Student: The target is a YdhG-like domain-containing protein: MTYLSPVIVAIALFLCWNDGVCLWYIKPINMSQEVTDYIKKLQPWQIKVCETLRKTVKSIIPDVEERLQYGKPHYLKNGHYAAVIHAAKDKVSFMLFNATELPEIKGFFKSMSGPERKTATITEGQEVDYKQLGDLLKKASKSL

The starting binder is an antibody Fv: VH: QITLKESGPTLVKPTQTLTLTCTFSGFSLRNSVFMASWIRQPPGKALEWLASIDYLDDKYYNPSLKSRLTVTKDTSKNQVVLTMTNMDPVDTATYYCARDDQDYIDYWGQGTLVTVSS VL: DIQMTQSPSSLSTSVGDRVTITCRASQDISYRLAWYQQKPGKAPKLLIYDATNLESGVASRFSGSGSGTDFTFTISSLQPEDVATYFCQQYYSLYSTFGQGTKLEIK

How does it sit on the target?

Tutor: Every structure and outcome here comes from computation, not measurement. Numbering runs sequentially along each chain. VH Met35, Asp54, Tyr55 and Asp100 gather around target Tyr70, along with VL Leu94. VH Asp54 and Asp58 form salt bridges with target Lys72, and VL Arg32 forms one with target Glu34.

Student: The first round changes VH Phe34 to Trp and VH Asp101 to Thr. Phe34 grazes target Tyr70, while Asp101 makes backbone hydrogen bonds to target Gln69 and Tyr70. Could this cost the binder some grip?

Tutor: Yes, the predicted grip loosens greatly, so both changes are dropped. No reliable placement emerges, leaving no contacts to show which is responsible.

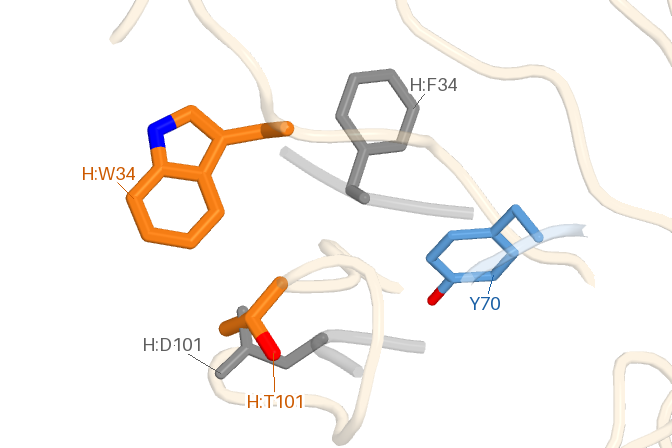
VH Phe34 to Trp and Asp101 to Thr appear near target Tyr70, with old side chains gray, new ones orange and target residues blue. These views use one predicted model apiece and draw its polar contacts as dashes; the description keeps to bonds found in a majority of the models.

Student: VH Val33 rests against target Tyr81 and Phe97, and VH Asp58 bonds to target Lys72 and His86. With Val33 to Ile and Asp58 to Glu, what would you anticipate?

Tutor: A decline in predicted binding, so neither stays. Ile33 keeps both aromatic neighbours, but Glu58 merely leans on His86, without the salt bridge or hydrogen bond. The longer acid may fit less well, though Ile33 could contribute.

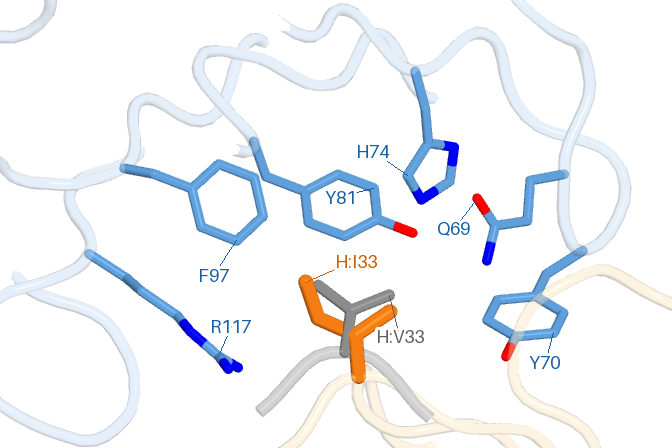
VH Val33 to Ile is shown with target Tyr70, Tyr81 and Phe97.

Student: VH Arg30 makes a backbone hydrogen bond to target Arg117, and VH Leu56 touches target Lys72 and Met95. How do Arg30 to Leu and Leu56 to Tyr look?

Tutor: Poor; modelled binding deteriorates sharply, and the starting design stands. Leu30 keeps the bond, and Tyr56 additionally reaches target Val84, His86 and Met112. However, VH Asp100 and Asp101 lose hydrogen bonds around target Tyr70. Accommodating the ring may disturb the central contacts.

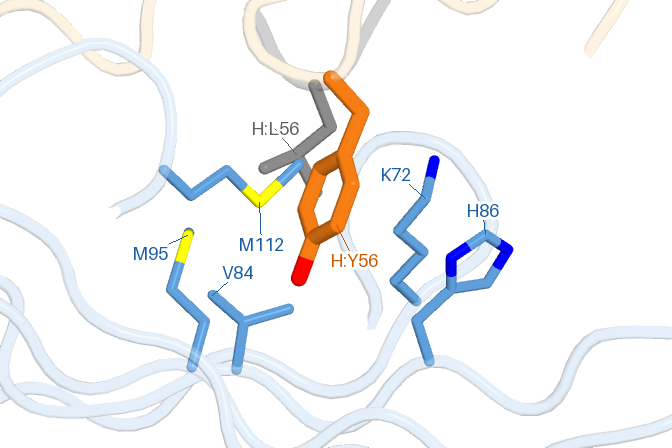
VH Leu56 to Tyr is shown among target Lys72, Val84, His86, Met95 and Met112.

Student: VH Met35 lies against target Tyr70 and bonds to it through the backbone. Could Met35 to Tyr alone weaken the hold?

Tutor: Yes, the computed hold is far weaker, and the change is discarded. The binder has no dependable pose; possibly there is too little room for another ring beside Tyr70.

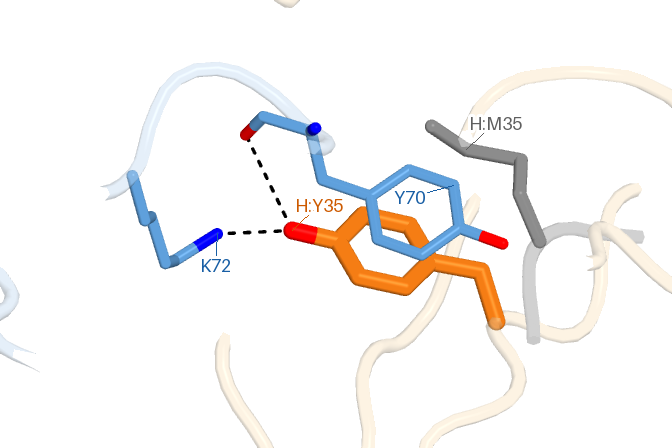
VH Met35 to Tyr appears beside target Tyr70 and Lys72.

Student: What would you expect from VH Arg30 to Ala with VH Asp100 to Asn? Arg30 has that backbone bond to target Arg117, while Asp100 both touches and hydrogen-bonds to target Tyr70.

Tutor: A predicted improvement, making this the best design so far. Ala30 has no steady contact, Asn100 keeps only its backbone bond, and VH Asp101 loses its backbone bonds. In exchange, VH Val33 and Tyr60 gain hydrogen bonds to target Tyr70, and VH Gln102 gains one to target Arg67. The loops may settle more favorably, though neither change can be credited alone.

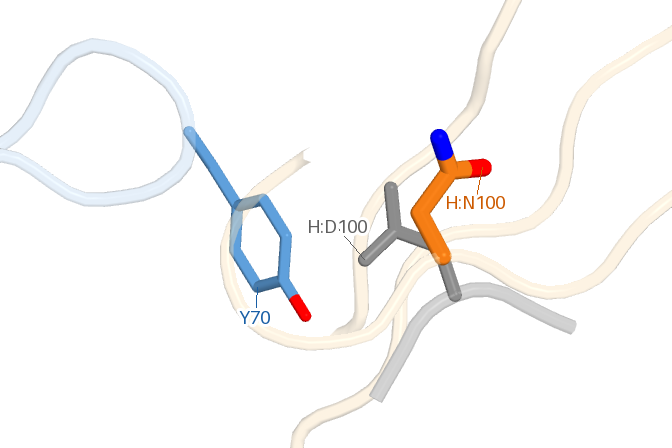
VH Asp100 to Asn is shown with target Tyr70.

Student: On that design, how do VH Val33 to Asp and VH Asp103 to Ser look? Both original residues hydrogen-bond to target Tyr70, and Val33 still meets target Tyr81 and Phe97.

Tutor: Poor; predicted binding falls steeply, so neither is kept. The placement becomes uncertain. Burying a charge against aromatic rings is a plausible cost, as is losing the bond from Asp103.

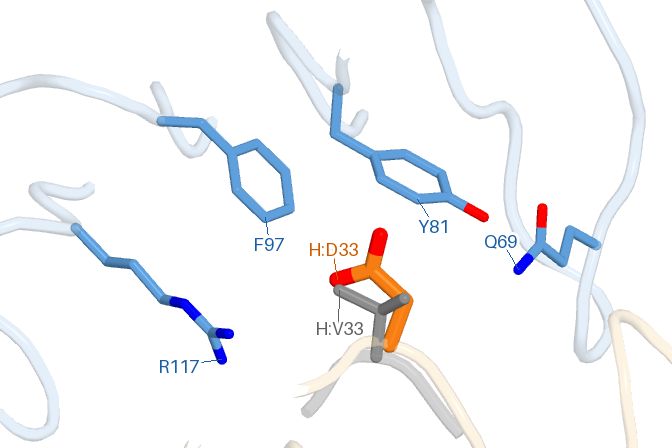
VH Val33 to Asp is overlaid on the earlier pose near target Tyr81 and Phe97.

Student: VL Leu94 sits against target Tyr70 and Gly71. Could Leu94 to Asn cost some grip?

Tutor: Yes, the modelled grip loosens, so leucine stays. Asn94 only brushes Gly71. A polar amide probably replaces leucine's nonpolar packing poorly.

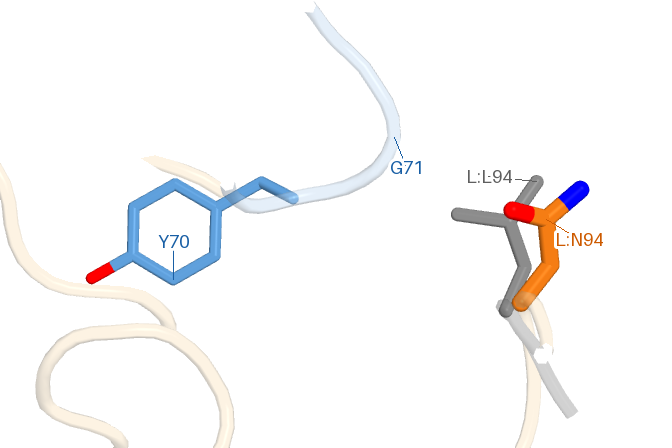
VL Leu94 to Asn appears beside target Tyr70 and Gly71.

Student: VH Tyr60 hydrogen-bonds to target Lys72 and the backbone of target Tyr70. What do you anticipate from Tyr60 to His?

Tutor: An improvement in computed binding, so His60 joins the best design so far. It only skims those residues, and VH Met35 loses its backbone bond to Tyr70. The contacts don't explain this gain.

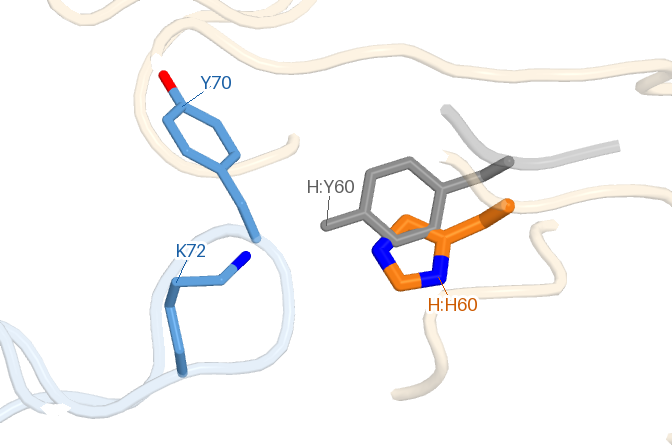
VH Tyr60 to His is shown with target Tyr70 and Lys72.

Student: How about VH Tyr55 to His with VL Arg32 to Trp? Tyr55 nestles among target Tyr70, His74, Met95 and Phe97, hydrogen-bonding to His74. Arg32 pairs with target Glu34 and bonds to the backbone of target Leu68.

Tutor: Binding is predicted to deteriorate badly, and both are dropped. No trustworthy pose emerges. Histidine may underfill the tyrosine's site, and tryptophan cannot form a salt bridge, so either could matter.

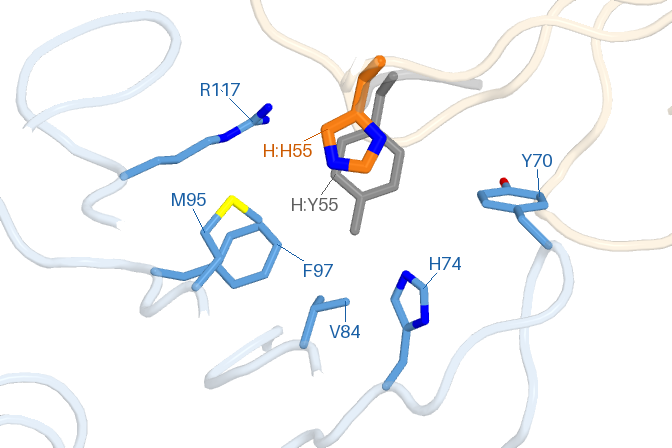
VH Tyr55 to His is overlaid on the earlier pose among target Tyr70, His74, Met95 and Phe97.

Student: Could VH Tyr55 to Gln with VH Asp58 to Glu loosen the hold? Tyr55 occupies that same site, and Asp58 bonds to target Lys72 and His86.

Tutor: Yes, the predicted hold weakens, so neither carries forward. Glu58 keeps both bonds this time, but Gln55 makes only glancing contact, and VH Val33 and Gln102 lose backbone bonds to target Tyr70 while VH Met35 regains one. Lost ring packing seems the likelier cause.

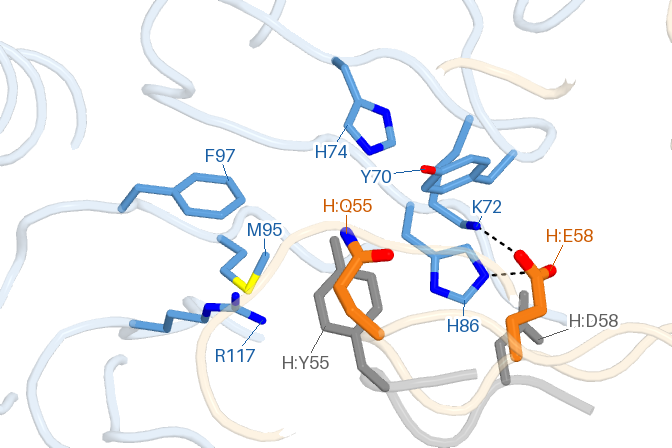
VH Tyr55 to Gln and Asp58 to Glu appear with target Tyr70, Lys72, His74 and His86.

Student: What would you expect from VH Asp58 to Ser with VL Leu94 to Val? Asp58 holds target Lys72 and His86, while Leu94 covers target Tyr70 and Gly71.

Tutor: A decline in modelled binding, so both are set aside. Ser58 hydrogen-bonds to Lys72 without pairing charges, and Val94 scarcely reaches its neighbours. Either loss might outweigh a new contact between VL Tyr92 and target Glu34.

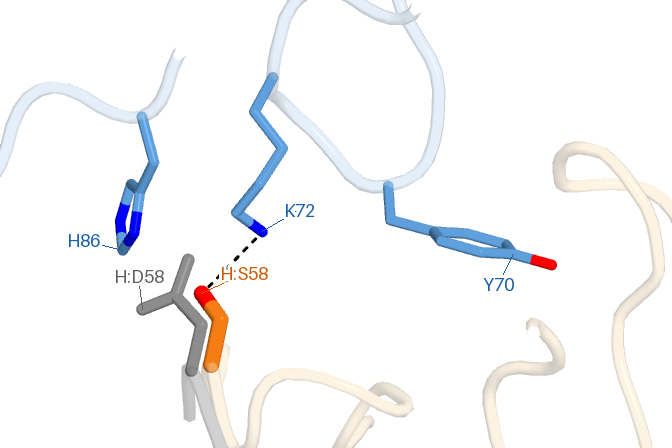
VH Asp58 to Ser is shown near target Tyr70, Lys72 and His86.

Student: VH Met35 touches target Tyr70. VH Gln102 lies along target Arg67 and Gln69, hydrogen-bonding to Arg67 and, through its backbone, Tyr70. How do Met35 to Ala and Gln102 to Arg look?

Tutor: Promising: predicted binding improves, and both enter the best design so far. Ala35 still touches Tyr70. Arg102 keeps the packing and backbone bond, but places a positive charge near Arg67, which would ordinarily repel it. Perhaps alanine eases crowding, consistent with the earlier tyrosine result, but the two effects aren't separated.

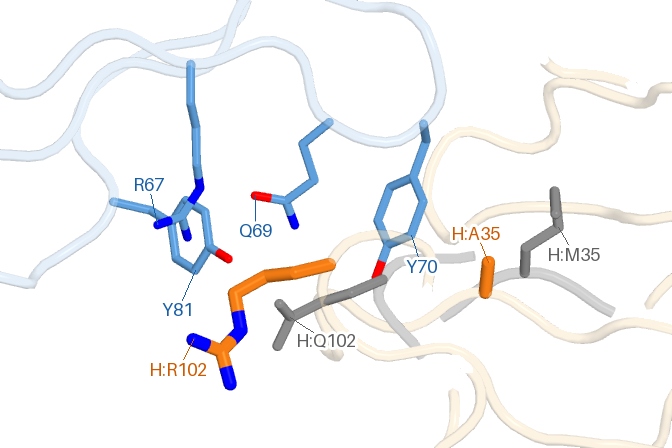
VH Met35 to Ala and Gln102 to Arg appear with target Arg67, Gln69 and Tyr70.

Student: Could VH Ser32 to Tyr with VH Tyr55 to Thr cost some grip? Ser32's backbone bonds to target Arg117, and Tyr55 now contacts target Tyr70, His74 and Phe97.

Tutor: Yes, the computed grip loosens greatly, so neither stays. Tyr32 retains the bond, but Thr55 rests against Arg117 instead. The binder shifts, with VH Val33 and Arg102 losing backbone bonds to Tyr70 as others form. Removing the ring at 55 may unseat it.

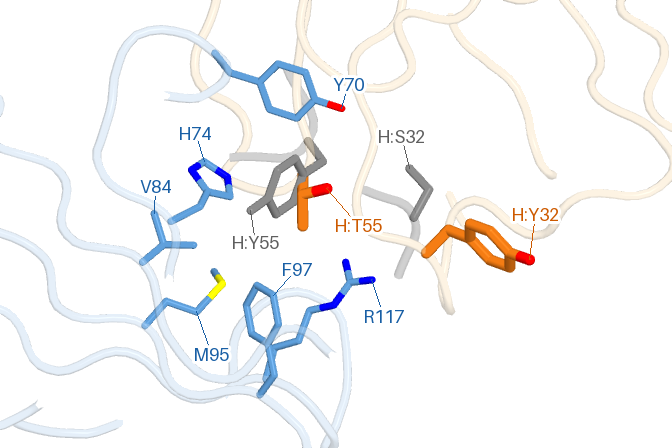
VH Ser32 to Tyr and Tyr55 to Thr are shown with target Tyr70, His74, Phe97 and Arg117.

Student: VH Asn31's backbone bonds to target Arg117, and VL Arg32 holds target Glu34 and Leu68. What do you anticipate from Asn31 to Ser with Arg32 to Val?

Tutor: A large predicted decline, so both are dropped. Ser31 preserves the bond, but Val32 hardly reaches Glu34, and VL Tyr31 loses contact with target Met31. Losing arginine's charge and reach is the likelier explanation.

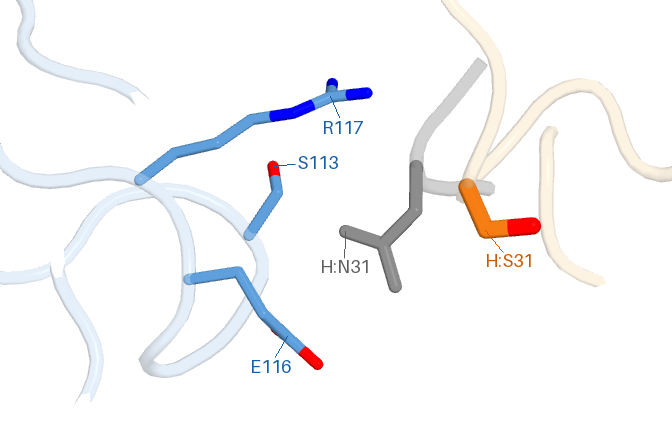
VH Asn31 to Ser appears near target Ser113, Glu116 and Arg117.

Student: How does VH Asp58 to Glu look with VH Arg102 to Gln? Asp58 meets target Lys72 and His86, while Arg102 contacts target Arg67, Gln69 and Tyr70.

Tutor: Poor; modelled binding deteriorates sharply, and neither is kept. Gln102 regains its hydrogen bond to Arg67, and Glu58 keeps the salt bridge, but the binder shifts and loses contacts with target His86 and Met31. The longer acid may displace it, though the reversal at 102 could also matter.

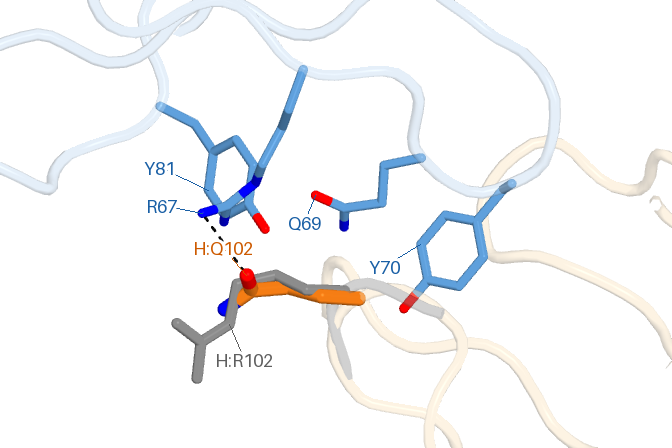
VH Arg102 to Gln is shown with target Arg67, Gln69 and Tyr70.

Student: Could VH Tyr55 to Ile with VL Leu94 to Tyr weaken the hold? Tyr55 still meets target Tyr70, His74 and Phe97, while Leu94 now only grazes target Tyr70 and Gly71.

Tutor: Yes, the predicted hold is far weaker, and both are discarded. Without a reliable pose the cause is uncertain: isoleucine lacks the ring and hydroxyl, and Tyr94 might crowd the interface.

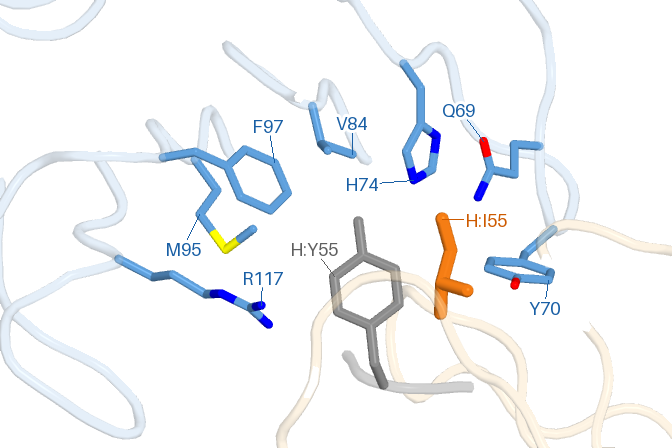
VH Tyr55 to Ile is overlaid on the earlier pose among target Tyr70, His74 and Phe97.

Student: Which design comes out best overall?

Tutor: The one carrying VH Arg30 to Ala, Met35 to Ala, Tyr60 to His, Asp100 to Asn and Gln102 to Arg, with VL unchanged. It has a confidently modelled interface and is predicted to bind far better than the start: VH: QITLKESGPTLVKPTQTLTLTCTFSGFSLANSVFAASWIRQPPGKALEWLASIDYLDDKHYNPSLKSRLTVTKDTSKNQVVLTMTNMDPVDTATYYCARNDRDYIDYWGQGTLVTVSS VL: DIQMTQSPSSLSTSVGDRVTITCRASQDISYRLAWYQQKPGKAPKLLIYDATNLESGVASRFSGSGSGTDFTFTISSLQPEDVATYFCQQYYSLYSTFGQGTKLEIK

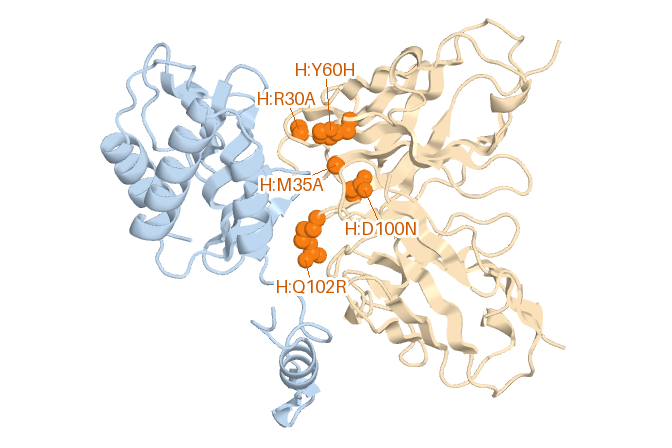
The whole final complex shows the target in pale blue and the binder in pale orange, with changed side chains as orange spheres.

Student: So what does this target want from a binder?

Tutor: The predictions favor surrounding target Tyr70, with packing from VH Ala35, Asp54, Tyr55 and Asp103 and backbone bonds from VH Val33, Asn100 and Arg102. Nonpolar VH Val33 and Leu56 cover target Tyr81, Phe97 and Met95, while tyrosine at VH 55 also bonds to target His74. Short acids at VH 54 and 58 suit target Lys72, and arginine at VL 32 suits target Glu34.

Single changes favor histidine over tyrosine at VH 60, and argue against tyrosine at VH 35 or asparagine at VL 94. More tentatively, since those changes come in pairs, the predictions favor keeping VH Tyr55 and VL Arg32, leaving VH 33 uncharged, and neither lengthening nor neutralizing VH Asp58.